Antibody replacements against a winged helix-turn-helix domain

An arginine-rich surface with a few acidic and hydrophobic side chains poses a mixed problem: a binder must accommodate clustered charges while covering nonpolar patches. Here that surface belongs to a winged helix-turn-helix domain-containing protein from Eubacteriales, and the binder is an antibody Fv. All structures and binding outcomes are computed, not measured.

Target sequence: MDSDNGKRLTPSEQALWDTLCDNRGKAVPRGQLLAVVGYPAGINTRTLDVHIQHLRRKMGQEARIETVFRIGYRLAV

Starting design: VH: EVQLVESGGGLVQPGGSLRLSCAASGFDFDDSHMNWVRQAPGKGLEWVGQILTRDPSYTTHYAESVKGRFTISRDDSKNSLYLQMNSLKTEDTAVYYCARMEGQWDPMDYWGQGTTVTVSS VL: DIVMTQTPLSLSVTPGQPASISCKSSQSLVDSYGITYLNWVLQKPGQSPQRLIYEVSNRDSGVPDRFSGSGSGTDFTLKISRVEAEDVGVYYCMQDLRTVTFGQGTKLEIK

This is the structural model for those sequences.
């Protein structure tokens, strides 16, 4: 079930969250986000989208992680 | 188990309207972009359009052949995708599939079974 | 719209032999971030379509390794190293750079 006050982010989720927070209001491109979770640049994996889905669930709807379609993700201001 | 079940197909006269539904289960529907794709009898696949997720908006895109006549919508509280088809033409006769796009770069990773629309006098 | 052209439109292959399907796009499928939006979809007789390969060469889960995708820019190829009876169906290339278009389909049959 949803856990917007869920206690633990995985290391990948934490790294993504910190990166989105550091760039609040600005789109962070796919390549940068993949690098943050330790994937080599140029490897296409859908794990980024899955990590973002899990992060959205754990942080709750008020966190407002927005899809910037075909670019990346953005934490809204 | 992921399931996508289309419904609402049927026989309709040219100029008529029809509303298709796609019921989703087994995944987080509100985190998935959704597509409609159709296949005319004996023909290939043709994309109809897509609707993105809530954040930042439920943006839609359409194939040129249906722009202005078809409207895609979704109700995340009901795990449902819709296709409103107006001003129907005989060339709209097809099996209509809904297809999930779980990620931004990973299109149409799961497809429903389809519902048949026949536009005929 | 980006036009996708498949060749051949029909293949008849002896079991155990290779097959190759070409797909050409009217425009480059590479975006400014270096991502190539080319996918392959199979529709087996009497079934709904299913995706086989995404982003040129990545096989979906459960797709045998005898299937491989390659290509760049506007020219793409799906290869089946050893065709089996279960491989019959219609193969579509699909681009999703901005809108989505499919190739005409290639029907694969066992000879």
């Amino acid at each position: 079930m949803d856990s917007d006050n869920g206690k633990r982010l995985t290391p990948s989720e934490q790294a993504l969250w910190d990166t989105l927070c550091d760039n609040r209001g600005k789109a962070v491109p796919r390549g940068q986000l993949l690098a943050v979770v330790g994937y080599p640049a140029g490897i296409n994996t859908r794990t980024l989208d899955v990590h973002i889905q899990h992060l959205r669930r754990k942080m709750g709807q008020e966190a407002r992680i927005e899809t910037v379609f075909r670019i990346g993700y953005r934490l809204a201001v | 188990e992921v399931q996508l079940v289309e419904s609402g197909g049927g026989l309709v006269q040219p100029g008529g309207s029809l509303r298709l539904s796609c019921a989703a289960s087994g995944f987080d529907f509100d985190d998935s972009h959704m597509n409609w794709v159709r296949q005319a009898p004996g023909k290939g696949l043709e994309w109809v359009g897509q609707i993105l997720t809530r954040d930042p908006s439920y943006t839609t895109h359409y194939a040129e052949s249906v722009k202005g006549r078809f409207t895609i919508s979704r109700d995340d509280s009901k795990n449902s995708l819709y296709l409103q088809m107006n001003s129907l033409k005989t060339e709209d006769t097809a099996v209509y599939y809904c297809a999930r796009m779980e990620g931004q770069w990973d299109p149409m990773d799961y497809w429903g079974q389809g519902t048949t629309v026949t536009v005929s006098s | 719209d980006i036009v996708m052209t498949q060749t051949p439109l029909s293949l008849s292959v002896t079991p155990g032999q290779p097959a190759s399907i070409s797909c050409k796009s009217s425009q480059s499928l590479v975006d400014s971030y270096g991502i190539t939006y080319l996918n392959w979809v199979l529709q087996k007789p009497g079934q709904s379509p299913q995706r086989l390969i995404y982003e040129v060469s990545n096989r979906d889960s459960g797709v045998p390794d005898r299937f491989s995708g390659s290509g760049s820019g506007t020219d793409f190829t799906l290869k089946i190293s050893r065709v089996e009876a279960e491989d019959v169906g219609v193969y579509y290339c699909m681009q999703d750079l901005r809108t989505v278009t499919f190739g005409q389909g290639t029907k694969l049959e066992i000879k």

Numbering is sequential along each chain. Initially, the third heavy-chain loop lays Gln104 and Trp105 against target residues including Phe69 to Gly72, while its acidic side chains pair with target Arg46. Each mutant is made from, and compared with, the template, the best design so far.

1. Light-chain isoleucine 35 to lysine and glutamate 55 to serine alter two neighbors of target Arg30. The isoleucine packs against it; the glutamate salt-bridges it and hydrogen-bonds target Asn44. The mutant is a poorer predicted binder, with no reliable pose. Adding positive charge and removing an acid beside an arginine may be responsible.

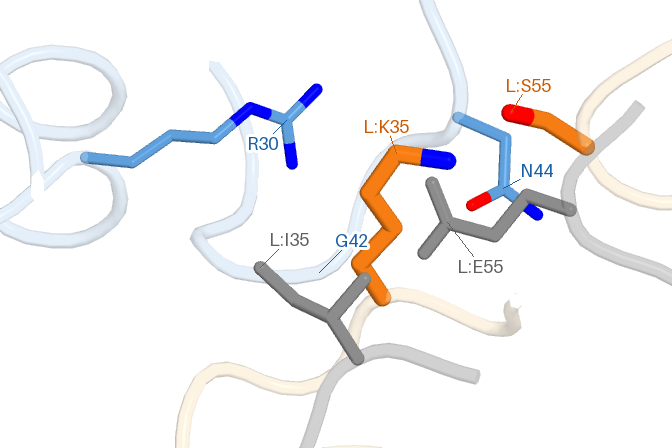
Light-chain isoleucine 35 to lysine and glutamate 55 to serine, with old side chains gray, new ones orange, and target Arg30, Gly42 and Asn44 blue. Dashes in these pictures mark polar contacts in a single prediction; a bond that most other predictions lack is treated as absent in the text.

2. Heavy-chain glutamine 104 to tryptophan accompanies light-chain glutamate 55 to aspartate, which shortens target Arg30's partner. The glutamine hydrogen-bonds the backbone of target Arg70 and Gly72. A large predicted loss follows, and the pose is uncertain. The bulky indole probably cannot reproduce the amide's bonds, though the shorter acid may contribute.

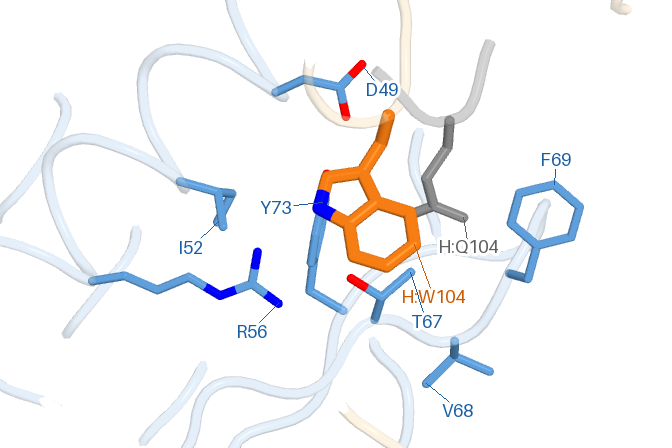
Heavy-chain glutamine 104 to tryptophan, overlaid on the template's pose near target Asp49, Thr67 and Phe69.

3. Heavy-chain glutamate 102 to arginine reverses a charge paired with target Arg46, and light-chain leucine 97 to serine changes a residue whose backbone hydrogen-bonds target Arg70. The pair is predicted to stabilize the complex and enters the template. The new arginine lies against Arg46 despite their like charges, the serine only grazes Arg70, and light-chain Tyr54 leaves target Asn44. These contacts do not explain the gain.

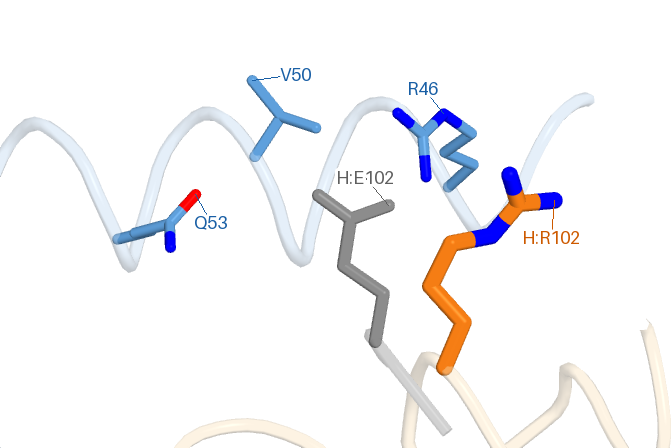
Heavy-chain glutamate 102 to arginine beside target Arg46, Val50 and Gln53.

4. Heavy-chain aspartate 28 to glutamine comes with light-chain isoleucine 35 to arginine. The aspartate now only brushes target Gln53 and Arg57; the isoleucine rests against target Arg30. This mutant is a better predicted binder and becomes the template. Heavy-chain Gln28 hydrogen-bonds Arg57, heavy-chain Asp30 and Asp31 salt-bridge it, and heavy-chain Arg54 reaches target Gln61. This network plausibly outweighs some lost contacts and the new positive charge beside Arg30.

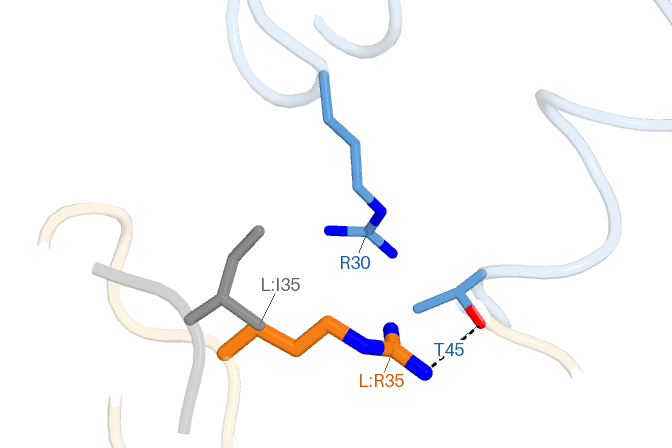
Light-chain isoleucine 35 to arginine with target Arg30 and Thr45.

5. Heavy-chain histidine 33 to alanine and light-chain tyrosine 54 to aspartate change peripheral residues: the histidine skims target Thr67, and the tyrosine has no persistent contact. They are predicted to destabilize the complex greatly. The aspartate hydrogen-bonds target Asn44, and heavy-chain Asp55 trades target Glu66 for Arg56. Both salt bridges to target Arg57 disappear, a likely cause.

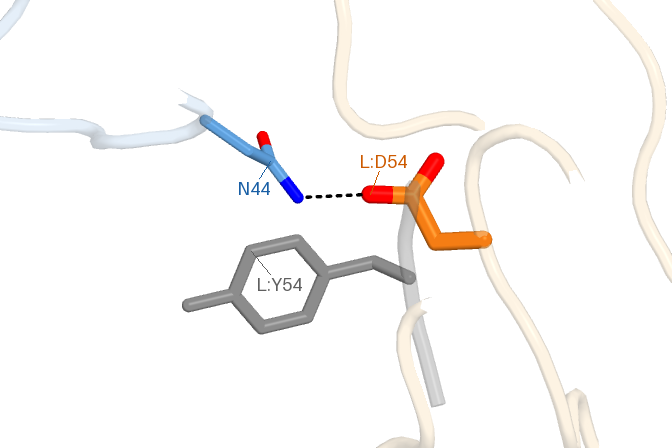
Light-chain tyrosine 54 to aspartate near target Asn44.

6. Heavy-chain arginine 102 to glycine is paired with light-chain aspartate 31 to glycine. The arginine packs against target Arg46, its backbone bonding to Arg46 and Gln53; the aspartate hardly reaches target Arg70. The mutant is expected to be a much weaker binder and has no dependable pose. Two glycines may make the loops too flexible.

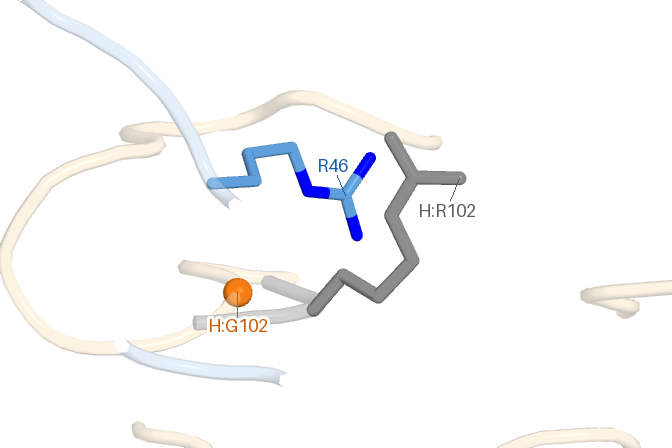
Heavy-chain arginine 102 to glycine beside target Arg46.

7. Heavy-chain aspartate 31 to isoleucine joins heavy-chain glycine 103 to arginine. The aspartate contacts target Gln53 and salt-bridges Arg57, while the glycine lightly touches target Arg46 and Asp49. The predicted loss is large, and the contacts cannot be assigned. Removing the acid, crowding the third loop, or both could account for it.

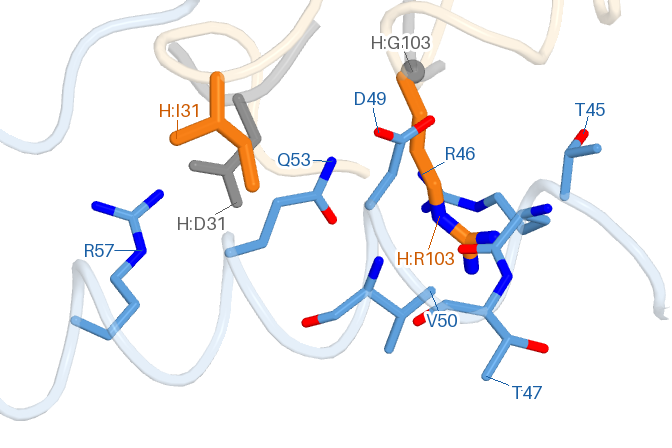
Heavy-chain aspartate 31 to isoleucine and glycine 103 to arginine, overlaid on the template's pose near target Arg46, Asp49, Gln53 and Arg57.

8. Heavy-chain aspartate 31 to threonine neutralizes the same partner of target Arg57, and heavy-chain glutamine 50 to isoleucine alters a marginal contact with target Phe69. The result is a far poorer predicted binder. Threonine hydrogen-bonds target Gln53, isoleucine stays marginal, and contacts elsewhere with target Gln61, Glu66 and Phe69 are lost. The neutral hydrogen bond seems a poor substitute for the salt bridge.

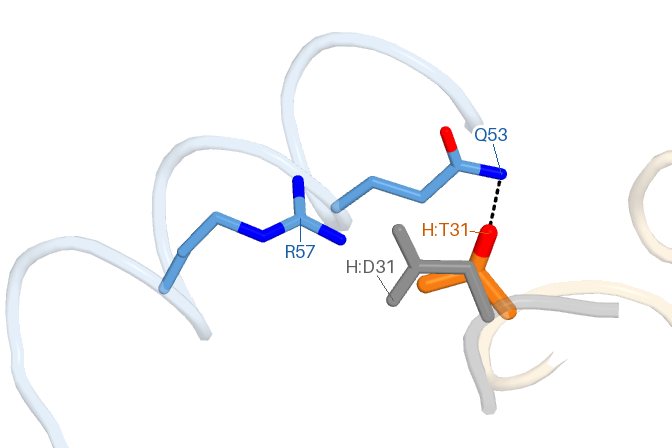
Heavy-chain aspartate 31 to threonine with target Gln53 and Arg57.

9. Heavy-chain aspartate 31 to tyrosine and arginine 54 to aspartate replace, respectively, a salt-bridge partner of target Arg57 and a hydrogen-bond partner of target Gln61. Together they are predicted to destabilize the complex severely. No clear pose emerges, and losing either interaction could matter.

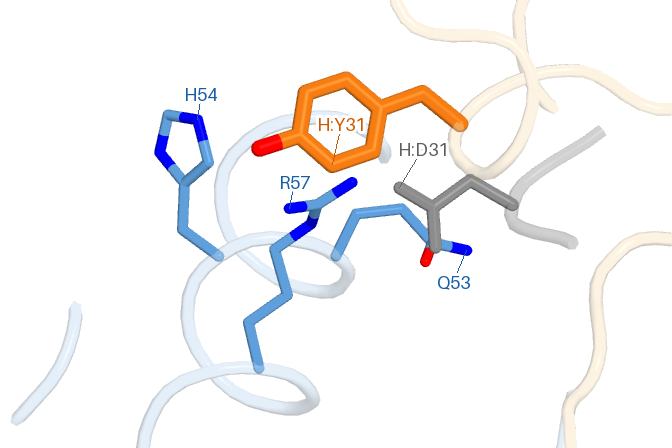
Heavy-chain aspartate 31 to tyrosine near target Gln53, His54 and Arg57.

10. Heavy-chain arginine 54 to aspartate, at the target Gln61 contact, is combined with heavy-chain glutamine 104 to threonine, at target Phe69, Arg70 and Gly72. A much weaker binder is expected, and its placement is uncertain. Threonine is probably too short for glutamine's bonds to the target backbone, and the charge reversal may add to the cost.

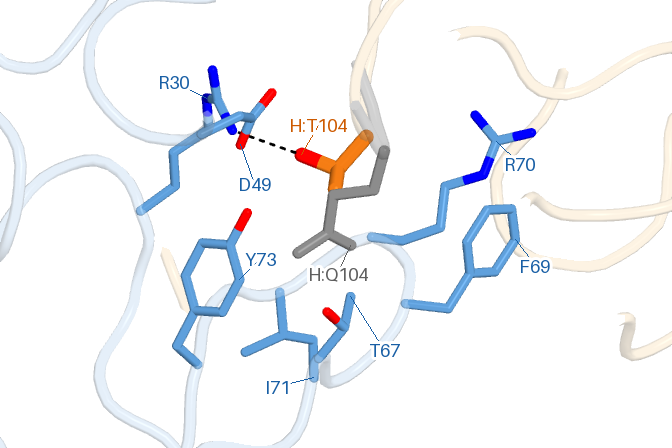
Heavy-chain glutamine 104 to threonine among target Asp49, Thr67, Phe69 and Arg70.

11. Heavy-chain arginine 54 to lysine keeps the charge beside target Gln61, while heavy-chain aspartate 106 to asparagine neutralizes a salt-bridge partner of target Arg46. The outcome is a large predicted loss without a trustworthy pose. Although both replacements are conservative, the acid's charge or arginine's hydrogen-bonding geometry may be needed.

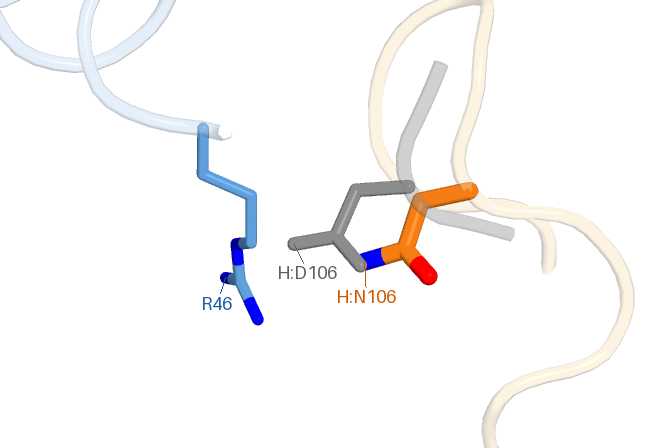
Heavy-chain aspartate 106 to asparagine beside target Arg46.

12. Heavy-chain arginine 102 to glutamate restores the original residue against target Arg46, alongside heavy-chain glutamine 104 to threonine, which removes the amide bonded to target Arg70 and Gly72. The mutant is a much poorer predicted binder with unresolved contacts. Every replacement of Gln104 accompanies a loss, suggesting that its amide matters, although none is tested alone.

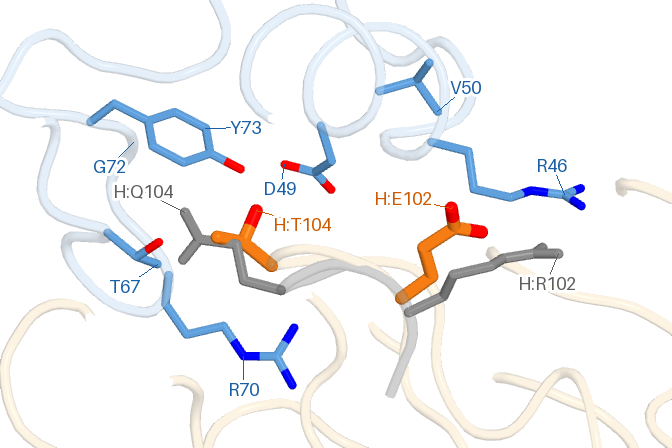
Heavy-chain arginine 102 to glutamate and glutamine 104 to threonine, with target Arg46, Arg70 and Gly72.

13. Heavy-chain aspartate 55 to serine accompanies heavy-chain arginine 102 to glutamate, beside target Arg46. The aspartate salt-bridges target Arg64, lies against Glu66 and pairs backbones with Thr67. The predicted loss is large. Serine hydrogen-bonds target Arg56 and the Ile65 backbone, and glutamate regains its Arg46 bridge. Losing the Arg64 bridge and some packing at target Gln61, Phe69 and Ile71 probably outweighs these additions.

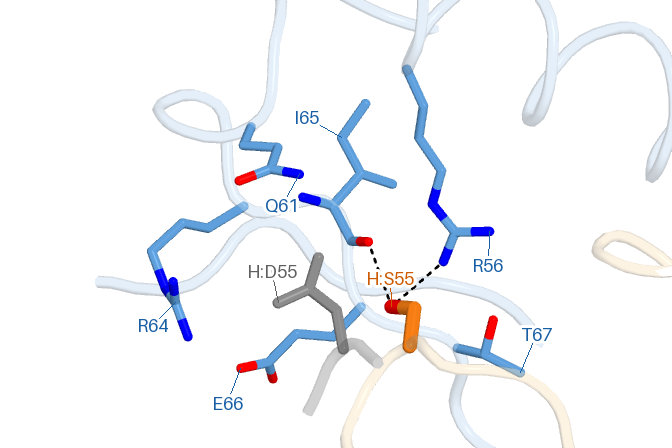
Heavy-chain aspartate 55 to serine near target Arg56, Arg64, Ile65 and Glu66.

14. Heavy-chain aspartate 31 to leucine and methionine 101 to leucine change residues touching target Arg57 and Phe69, respectively. The mutant is expected to be a far weaker binder, and no pose is well supported. As with the other neutral residues at this aspartate's position, the missing charge is a plausible cause.

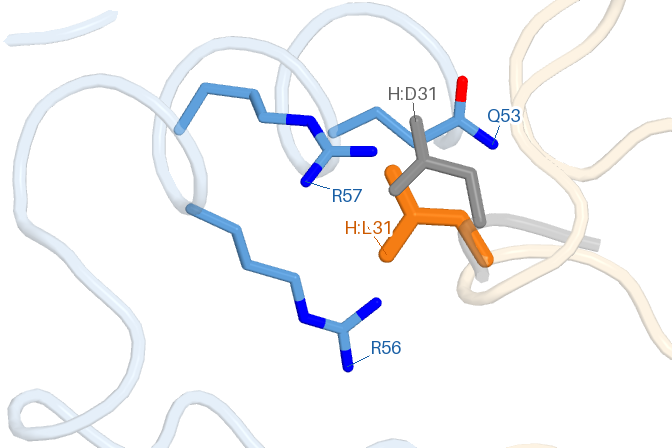
Heavy-chain aspartate 31 to leucine, overlaid on the template's pose near target Gln53, Arg56 and Arg57.

15. Heavy-chain proline 56 to tyrosine comes with heavy-chain glycine 103 to lysine. The proline rests on target Glu66, and the glycine skirts target Arg46 and Asp49. The pair is predicted to destabilize the complex greatly, leaving its geometry uncertain. Proline and glycine may support loop shapes that larger residues disturb.

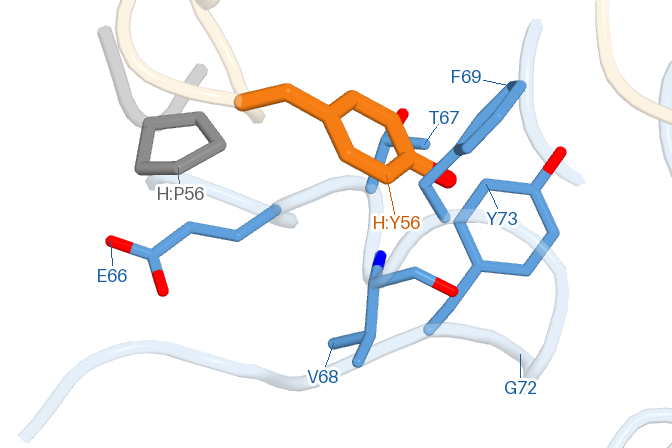
Heavy-chain proline 56 to tyrosine, overlaid on the template's pose near target Glu66, Thr67 and Phe69.

16. Heavy-chain methionine 101 to glutamine and arginine 102 to alanine replace side chains packed against target Phe69 and Arg46, respectively. This brings a predicted gain, and both are kept. The new residues touch the target only lightly, while heavy-chain Trp105 gains packing against target Leu48 and heavy-chain Asp106 approaches the like-charged target Asp49. Less repulsion from Arg46 and a better-seated tryptophan may explain the gain.

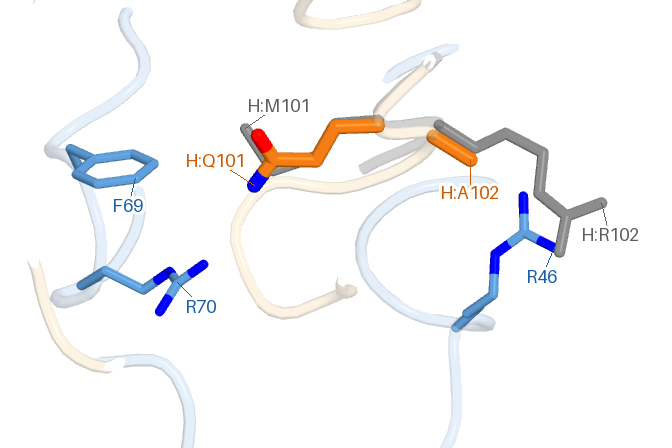
Heavy-chain methionine 101 to glutamine and arginine 102 to alanine, with target Arg46, Phe69 and Arg70.

Mutant 16 is the best design overall, a far better predicted binder than the start, with a confidently modelled interface. It carries heavy-chain Gln28, Gln101 and Ala102, and light-chain Arg35 and Ser97.

Final design: VH: EVQLVESGGGLVQPGGSLRLSCAASGFQFDDSHMNWVRQAPGKGLEWVGQILTRDPSYTTHYAESVKGRFTISRDDSKNSLYLQMNSLKTEDTAVYYCARQAGQWDPMDYWGQGTTVTVSS VL: DIVMTQTPLSLSVTPGQPASISCKSSQSLVDSYGRTYLNWVLQKPGQSPQRLIYEVSNRDSGVPDRFSGSGSGTDFTLKISRVEAEDVGVYYCMQDSRTVTFGQGTKLEIK

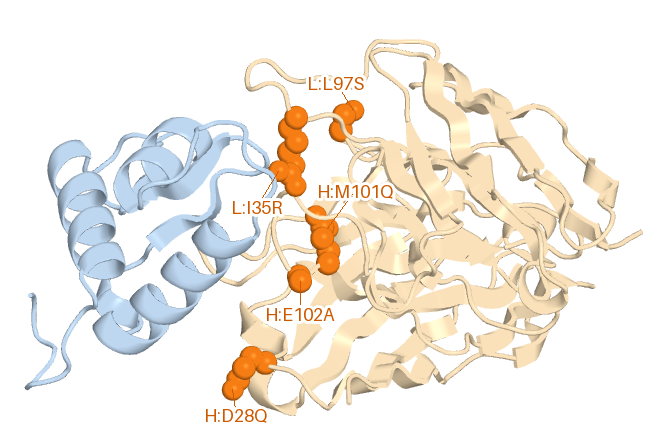
The final complex, with the target pale blue, the binder pale orange and side chains differing from the start as orange spheres.

The predictions favor an interface centered on the third heavy-chain loop: glutamine at 104 to bond with the target backbone, and tryptophan at 105 to cover target Leu48, Ile71 and their neighbors. Around it, they favor heavy-chain aspartates at 30 and 31 for target Arg57, at 55 for Arg64 and at 106 beside Arg46. Heavy-chain Leu52 and Arg54 pack against target Phe69 and Gln61, respectively, while light-chain Glu55 and Asp96 engage target Asn44 and Arg70.

Charge matching alone is an incomplete guide, since designs with alanine or arginine at heavy-chain 102 fare better than those with glutamate, despite the adjacent target Arg46. Because replacements come in pairs, individual preferences remain inferences. With that caution, the predictions favor avoiding neutral residues at heavy-chain 31, 55 and 106, glycine or glutamate at 102, long basic side chains at 103, and replacement of heavy-chain Arg54, Pro56 or Gln104.